# Reading a Binder Interface One Change at a Time

The target is the DUF5648 domain-containing protein from Actinomadura.

Target sequence: MVNRVGAIGAVTALAVAGATLTGCGSAKPQAKKESAGNNAVAVAATTATRAKVYEFVTRSKQGYFYTTNRKEADRAKKIYKFTPTNRNLGYVSTKRFKGALTMYRLRYKHRSAYLVTLSVKERNKLVASKRFVYEGVLGYTAPTKGAGKFQLWRVSKNSWRAVTAAQARALMKQGWKLNGPLGYVWSKA

Starting binder sequence: MKKRKYTEEEIDEAQKFLNKIIQEGDFDEETGSYIDVSSMSEEEKKMFAKALEILLDYNERKEKE

Nothing here was tested at the bench: the structures and the effects on binding alike are a model's predictions.

## Candidate 1: F27W

The first change was F27W, in the binder's first strand. The model suggested that it left affinity for the target where it was. In the starting design, the baseline here, Phe27 lay against the target's Glu122 and Lys125. Trp27 kept no lasting contact with the target, and the modelled pose moved. Both side chains are large and aromatic, so the swap changed size more than character. The lost contacts had perhaps been worth little. The baseline kept Phe27.

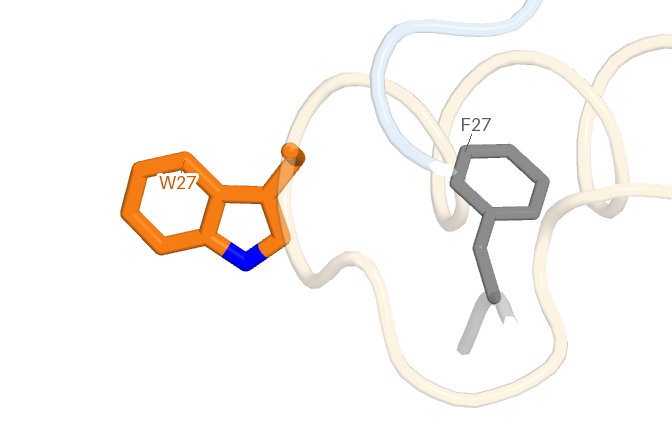
Close-up of F27W, with the old side chain in gray and the new one in orange, the old binder being laid onto the new pose; no target residue (these would be blue) is close enough to be drawn. The close-ups each come from a single predicted structure, whose polar contacts are dashed; the text counts only contacts that most of the models share.

## Candidate 2: F48L

This candidate changed helix 2 of the binder by F48L. F48L — predicted call: no difference. Neither Phe48 nor Leu48 held a steady contact with the target. The pose shifted, and new contacts appeared on strand 2: binder Ser33 met target Asn179, including a hydrogen bond to its backbone, and Tyr34 reached Pro181. Those gains did not register as tighter predicted binding, and the contacts do not say why. Phe48 stayed.

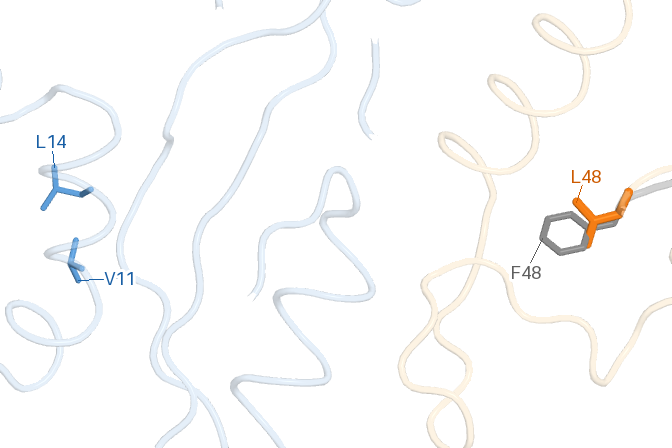
Close-up of F48L, with target residues Val11 and Leu14 drawn.

## Candidate 3: E63K

Near the end of helix 2, E63K reversed a charge. For the E63K variant, predicted affinity for the target relative to the baseline fell. Glu63 had rested on the target's Thr164 and Ala165, and its side chain had hydrogen-bonded to the backbone of Ala165 and Ala166. Lys63 only grazed Thr164, and the pose moved. The likeliest reason is the loss of those hydrogen bonds, which the lysine did not replace. Glu63 stayed in the baseline.

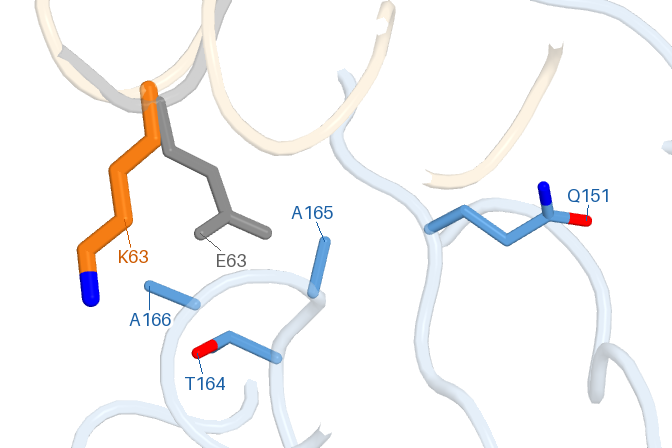
Close-up of E63K, with target residues Gln151, Thr164, Ala165 and Ala166 drawn.

## Candidate 4: K45R/L56I/E63N

Three changes on helix 2 came together: K45R/L56I/E63N. The model suggested that the set left affinity for the target much lower than before. Position 45 had no steady target contact with either residue. Ile56 still packed against Trp153 and Ala165 of the target, but exchanged Arg169 for Leu178. Asn63 lost the hydrogen bonds that Glu63 had made to the backbone of Ala165 and Ala166, and merely brushed Phe150. That loss is a plausible contributor, though the set cannot be separated. None of the three was kept.

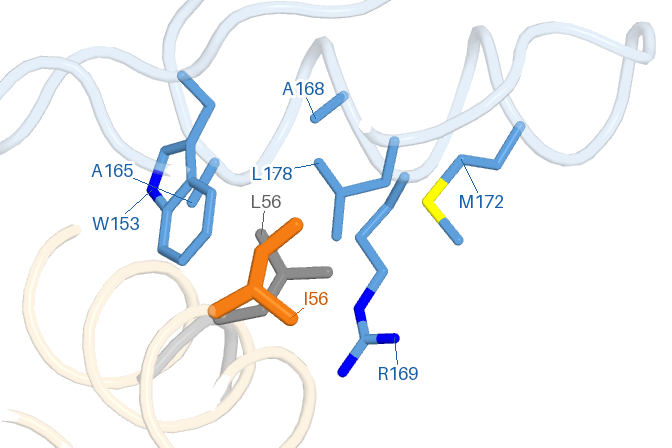
Close-up of L56I, with target residues Trp153, Ala165, Ala168, Arg169, Met172 and Leu178 drawn.

## Candidate 5: E60Y

The next change, E60Y, also lay on helix 2. E60Y — predicted call: no difference. Glu60 had formed a salt bridge with the target's Arg169 and touched Ala166. Tyr60 gave up the charge pairing but packed against Ala165, Ala166 and Arg169. Elsewhere, binder Glu53 lost its own salt bridge with Arg169, while Asp26 gained one with Lys125. Aromatic packing over Arg169 may have made up for the missing charge. The baseline still carried Glu60.

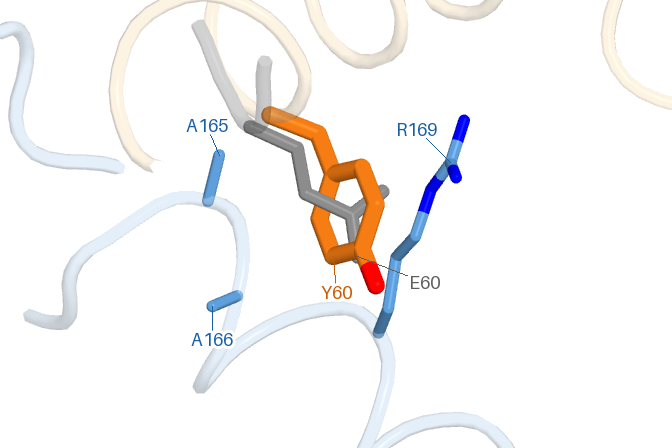
Close-up of E60Y, with target residues Ala165, Ala166 and Arg169 drawn.

## Candidate 6: N59E

One residue back along helix 2, N59E replaced a neutral amide with an acid. For the N59E variant, predicted affinity for the target relative to the baseline fell. Asn59 had hydrogen-bonded to three target residues: Gln151, Trp153 and Tyr184. Glu59 kept only the bond to Tyr184, with some packing on Gln151 and Tyr184. New contacts from binder Lys62 and Glu63 did not rescue it. An amide probably suits this polar cluster better than a negative charge. Asn59 stayed.

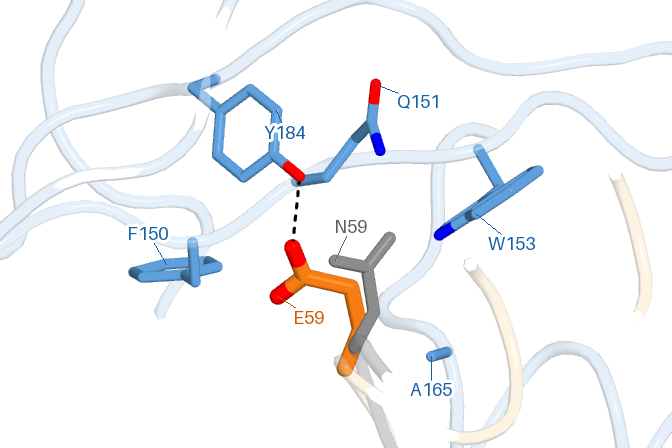
Close-up of N59E, with target residues Phe150, Gln151, Trp153, Ala165 and Tyr184 drawn.

## Candidate 7: N19L/Y34Q

Two changes were paired here: N19L on helix 1 and Y34Q on strand 2. The model suggested that N19L/Y34Q left affinity for the target higher than before. Asn19 had hydrogen-bonded to the backbone of target Pro143; Leu19 packed on Pro143 and Leu101 instead. Tyr34 had spread over Ser119, Glu122, Arg154 and Gly180. Gln34 touched only Arg154, but its backbone hydrogen bond to Glu122 survived. A greasy side chain beside Leu101 and Pro143 makes chemical sense, yet the pair cannot be split. Both changes entered the baseline.

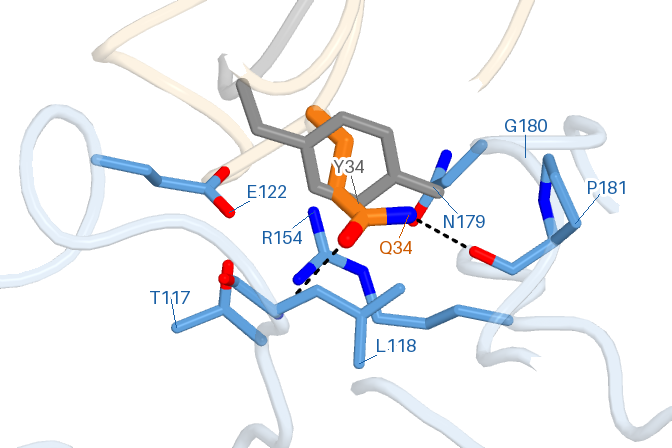
Close-up of Y34Q, with target residues Thr117, Leu118, Glu122, Arg154, Asn179, Gly180 and Pro181 drawn.

## Candidate 8: G25S

In the loop after helix 1, G25S added a small polar side chain. G25S — predicted call: no difference. Both Gly25 and Ser25 made only a glancing contact with the target's Lys121. Binder Gln34 lost its packing on Arg154, at no predicted cost. A small side chain that finds no partner would be expected to change little. Gly25 remained.

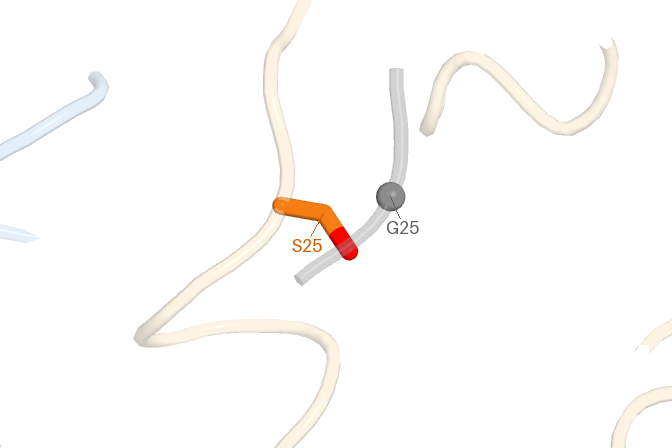
Close-up of G25S; no target residue is close enough to be drawn.

## Candidate 9: E8A/L19Y/L55W

This candidate combined E8A and L19Y on helix 1 with L55W on helix 2. For the E8A/L19Y/L55W variant, predicted affinity for the target relative to the baseline fell sharply. Ala8 lost the salt bridge that Glu8 had made with target Lys145. The other two gained contacts: Tyr19 reached Leu101, Gln151, Pro181 and Gly183, and Trp55 spread from Trp153 to Gln151, Pro181 and Tyr184. Contact by contact, such a large drop is not explained. One possibility is that the bulky aromatics fitted poorly. All three changes were dropped.

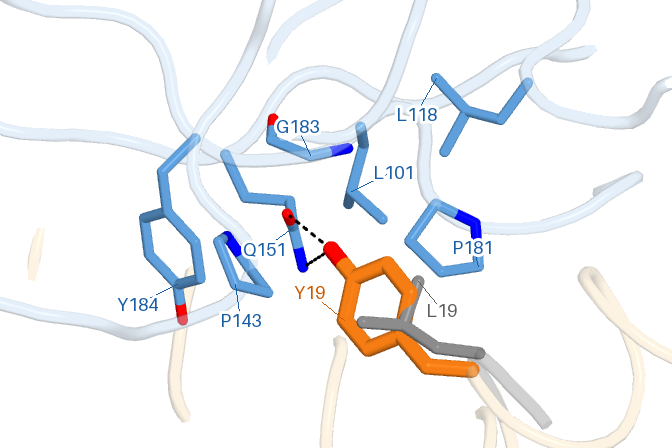
Close-up of L19Y, with target residues Leu101, Leu118, Pro143, Gln151, Pro181, Gly183 and Tyr184 drawn.

## Candidate 10: E24H

At the end of helix 1, E24H removed an acid. The model suggested that it left affinity for the target where it was. Glu24 had met the target's Lys121 through a backbone hydrogen bond, not through its side chain. With His24 that bond was gone and only a slight touch remained; binder Phe27 also came away from Ser119. Since the acid itself had made no listed contact, its removal may have mattered little. Glu24 stayed.

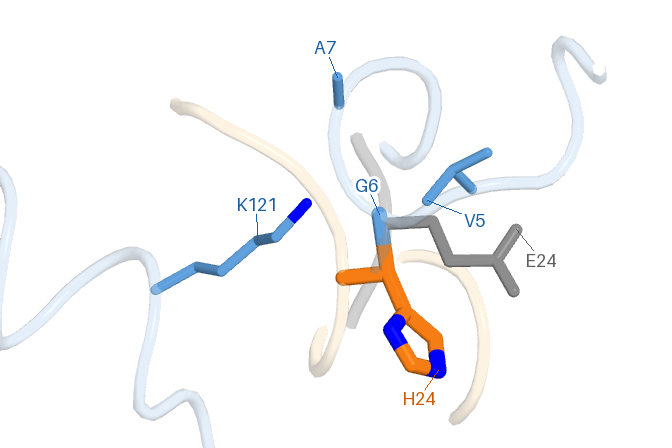
Close-up of E24H, with target residues Val5, Gly6, Ala7 and Lys121 drawn.

## Candidate 11: D12S/D28E/I35F

Three scattered changes followed: D12S on helix 1, D28E on strand 1 and I35F on strand 2. D12S/D28E/I35F — predicted call: no difference. Ser12 could not keep the salt bridge that Asp12 had made with target Lys145. Glu28 only skimmed Leu126. Phe35 packed on Asn179, where Ile35 had made just a light contact. Gain and loss may have cancelled, but the combined result cannot show it. The baseline was unchanged.

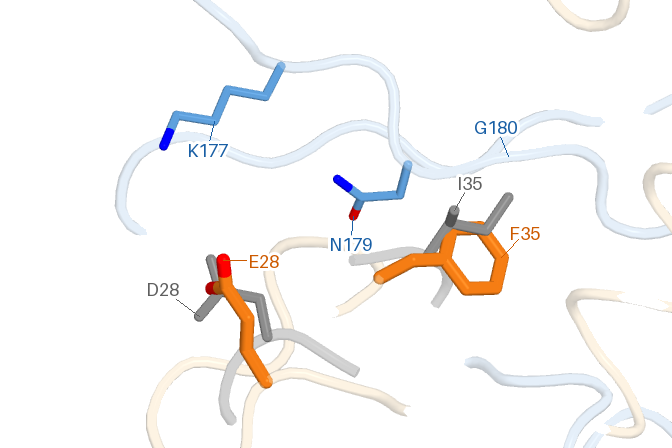
Close-up of D28E and I35F, with target residues Lys177, Asn179 and Gly180 drawn.

## Candidate 12: G25P/Q34T

G25P in the loop was joined by Q34T on strand 2. For the G25P/Q34T variant, predicted affinity for the target relative to the baseline fell. Pro25 packed on target Glu122, but Thr34 held nothing steadily: Gln34's backbone hydrogen bond to Glu122 and its packing on Arg154 both vanished. Binder Glu24 lost its backbone bond to Lys121, and Glu53 its salt bridge with Arg169. The shorter threonine may have reached less well, although the proline could equally be to blame. Gly25 and Gln34 stayed.

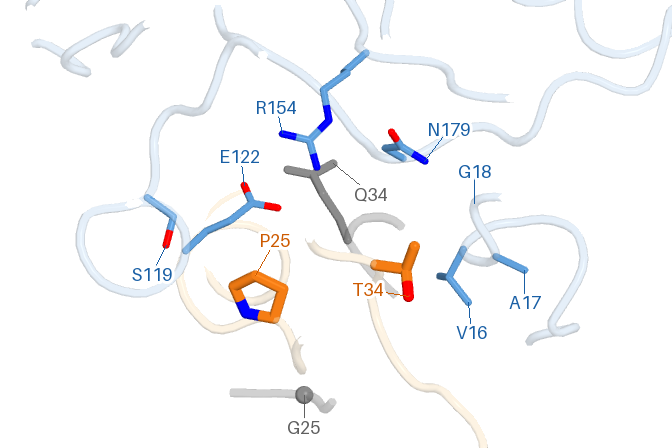
Close-up of Q34T and G25P, with target residues Val16, Ala17, Gly18, Ser119, Glu122, Arg154 and Asn179 drawn.

## Candidate 13: L18A/E29L/K50E

The next set was L18A on helix 1, E29L in a loop and K50E on helix 2. The model suggested that L18A/E29L/K50E left affinity for the target higher than before. Ala18 still packed on target Pro181, as Leu18 had. Leu29 gave up Glu29's salt bridge with Lys125 for light touches on Lys125, Leu126 and Arg131. Position 50 had no steady contact before or after. Binder Asp26 now paired with Lys125, which may have covered for the lost acid. All three changes joined the baseline, with the credit undivided.

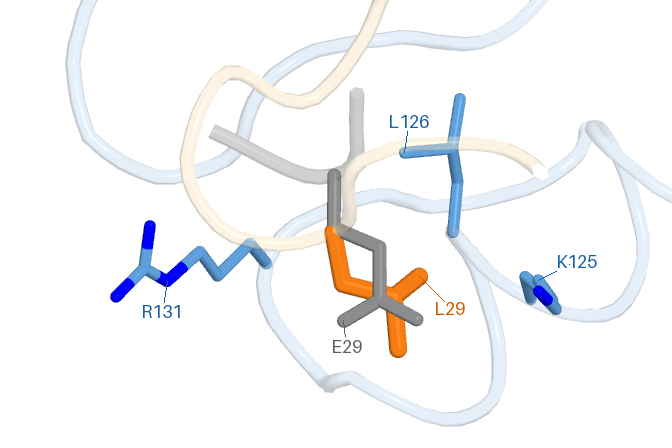
Close-up of E29L, with target residues Lys125, Leu126 and Arg131 drawn.

## Candidate 14: F48W

Position 48 on helix 2 came up again, now as F48W. F48W — predicted call: better. Phe48 had no steady contact with the target; Trp48 lightly touched Asn179. Two hydrogen bonds appeared elsewhere, one from the backbone of binder Ile22 to Ser119 and one from the side chain of Ser33 to Glu122. The larger aromatic ring may have helped by reaching the target's edge, but its own contact was slim. Trp48 was carried forward.

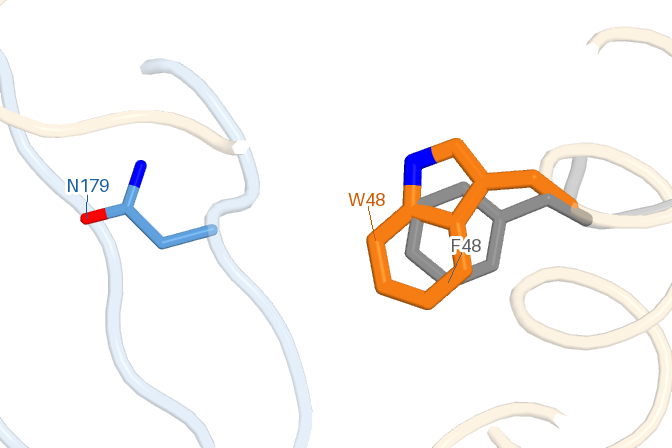
Close-up of F48W, with target residue Asn179 drawn.

## Candidate 15: E30D/S33A

This pair was E30D in a loop and S33A on strand 2. For the E30D/S33A variant, predicted affinity for the target relative to the baseline fell. Glu30 had formed a salt bridge with the target's Arg131, whereas Asp30 barely reached it. Ala33 lost Ser33's side-chain hydrogen bond to Glu122, though it kept the backbone bond to Arg154 and packed on Leu126. Asp is shorter than Glu, and Ala has no hydroxyl, so either loss could have contributed. Glu30 and Ser33 stayed.

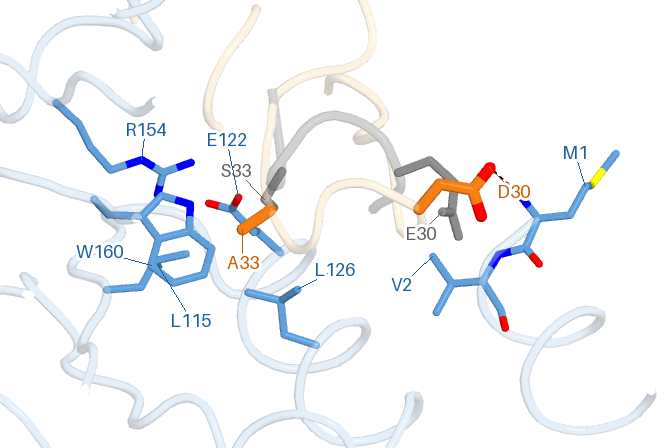
Close-up of S33A and E30D, with target residues Met1, Val2, Leu115, Glu122, Leu126, Arg154 and Trp160 drawn.

## Candidate 16: D26F

On strand 1, D26F exchanged an acid for an aromatic ring. The model suggested that it left affinity for the target lower than before. Asp26 had packed on target Lys121 and formed a salt bridge with Lys125; Phe26 had no steady contact. The backbone hydrogen bonds from binder Glu24 to Lys121 and from Phe27 to Lys125 disappeared too. An uncharged ring cannot form a salt bridge with lysine, which probably explains part of the drop. Asp26 stayed.

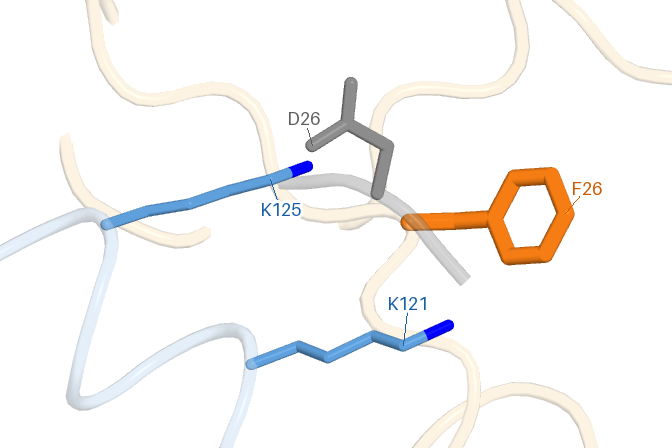
Close-up of D26F, with target residues Lys121 and Lys125 drawn.

## Candidate 17: L55F

L55F tested an aromatic ring at position 55 of helix 2 by itself. L55F — predicted call: much worse. Leu55 had packed on target Trp153 alone, while Phe55 also touched Gln151, Pro181 and Tyr184. Its neighbours paid: binder Gln15 and Asn59 lost hydrogen bonds to Gln151, and Leu56 lost its packing on Leu178. The bulkier ring perhaps crowded a well-fitted patch. Leu55 stayed.

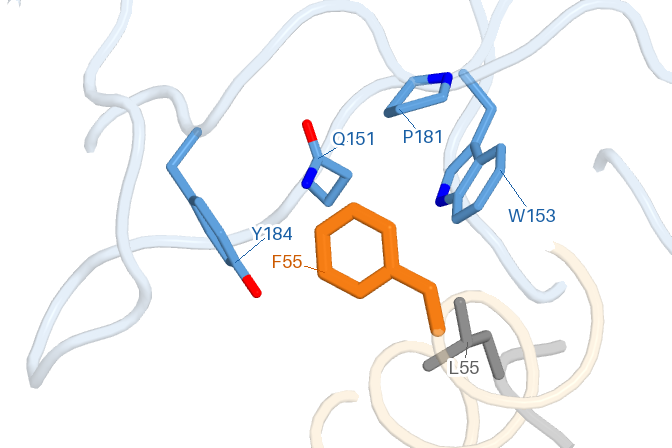
Close-up of L55F, with target residues Gln151, Trp153, Pro181 and Tyr184 drawn.

## Candidate 18: E8K

The last change, E8K, reversed a charge on helix 1. For the E8K variant, predicted affinity for the target relative to the baseline stayed level. Glu8 had formed a salt bridge with target Lys145, and Lys8 put a like charge near it. Repulsion would be expected to hurt, so the contacts do not explain the result; this salt bridge may simply have counted for little. Glu8 remained.

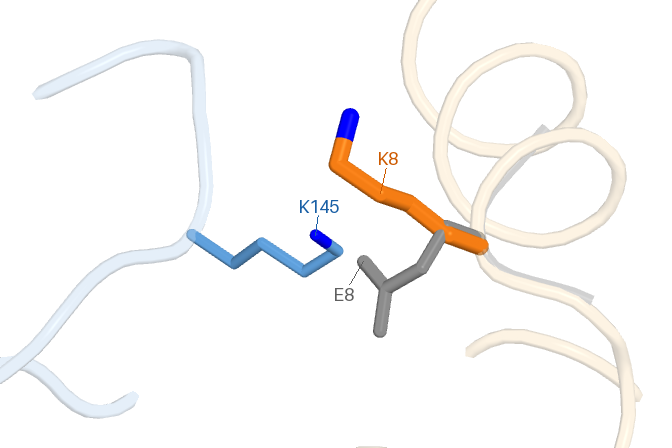
Close-up of E8K, with target residue Lys145 drawn.

## The final design

The best design was therefore the baseline set by candidate 14. It carried L18A/N19L/E29L/Y34Q/F48W/K50E, and its predicted affinity was far higher than that of the starting binder.

Final binder sequence: MKKRKYTEEEIDEAQKFALKIIQEGDFDLETGSQIDVSSMSEEEKKMWAEALEILLDYNERKEKE

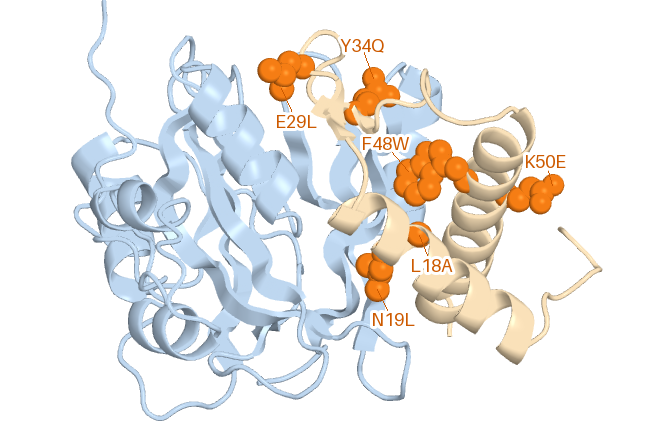
The whole final complex, with the target in pale blue, the binder in pale orange and the side chains that differ from the start as orange spheres.

## What this target wants from a binder

The predictions favor a helix 2 that lays leucines on the target's Trp153. Leu52, Leu55 and Leu56 do this in the final model. Position 55 is the strictest: phenylalanine alone was much worse, and tryptophan appeared in a set that also fell sharply. Extra contacts there were no sign of a better fit.

Around that patch, polar side chains need the right partners. Position 59 favors asparagine, which bonded to Gln151, Trp153 and Tyr184, over glutamate. Position 63 favors glutamate, which bonded to the backbone of Ala165 and Ala166; lysine was worse, and asparagine belonged to a failing set. Facing Arg169, position 60 accepted either glutamate or tyrosine.

Basic target residues call for acids, but not equally. Asp26, beside Lys121 and Lys125, is worth keeping. Glu30, facing Arg131, probably is too, though it was tested only together with Ser33. Near Lys145 the demand looks weak: E8K made no difference, nor did a set containing D12S.

Other preferences are less certain. Leucine at 19, against Leu101 and Pro143, and glutamine at 34 arrived together in a better design; tyrosine at 19 and threonine at 34 each sat in worse ones. Alanine at 18, leucine at 29 and glutamate at 50 also improved the design only as a group. Tryptophan at 48 helped by itself, where leucine, tried in the starting design, had not.

Positions 24 and 25 tolerated histidine and serine respectively, though proline at 25 came in a losing pair. What to avoid, then, is bulk at position 55, lost polar partners at 59 and 63, and a greasy residue in place of Asp26.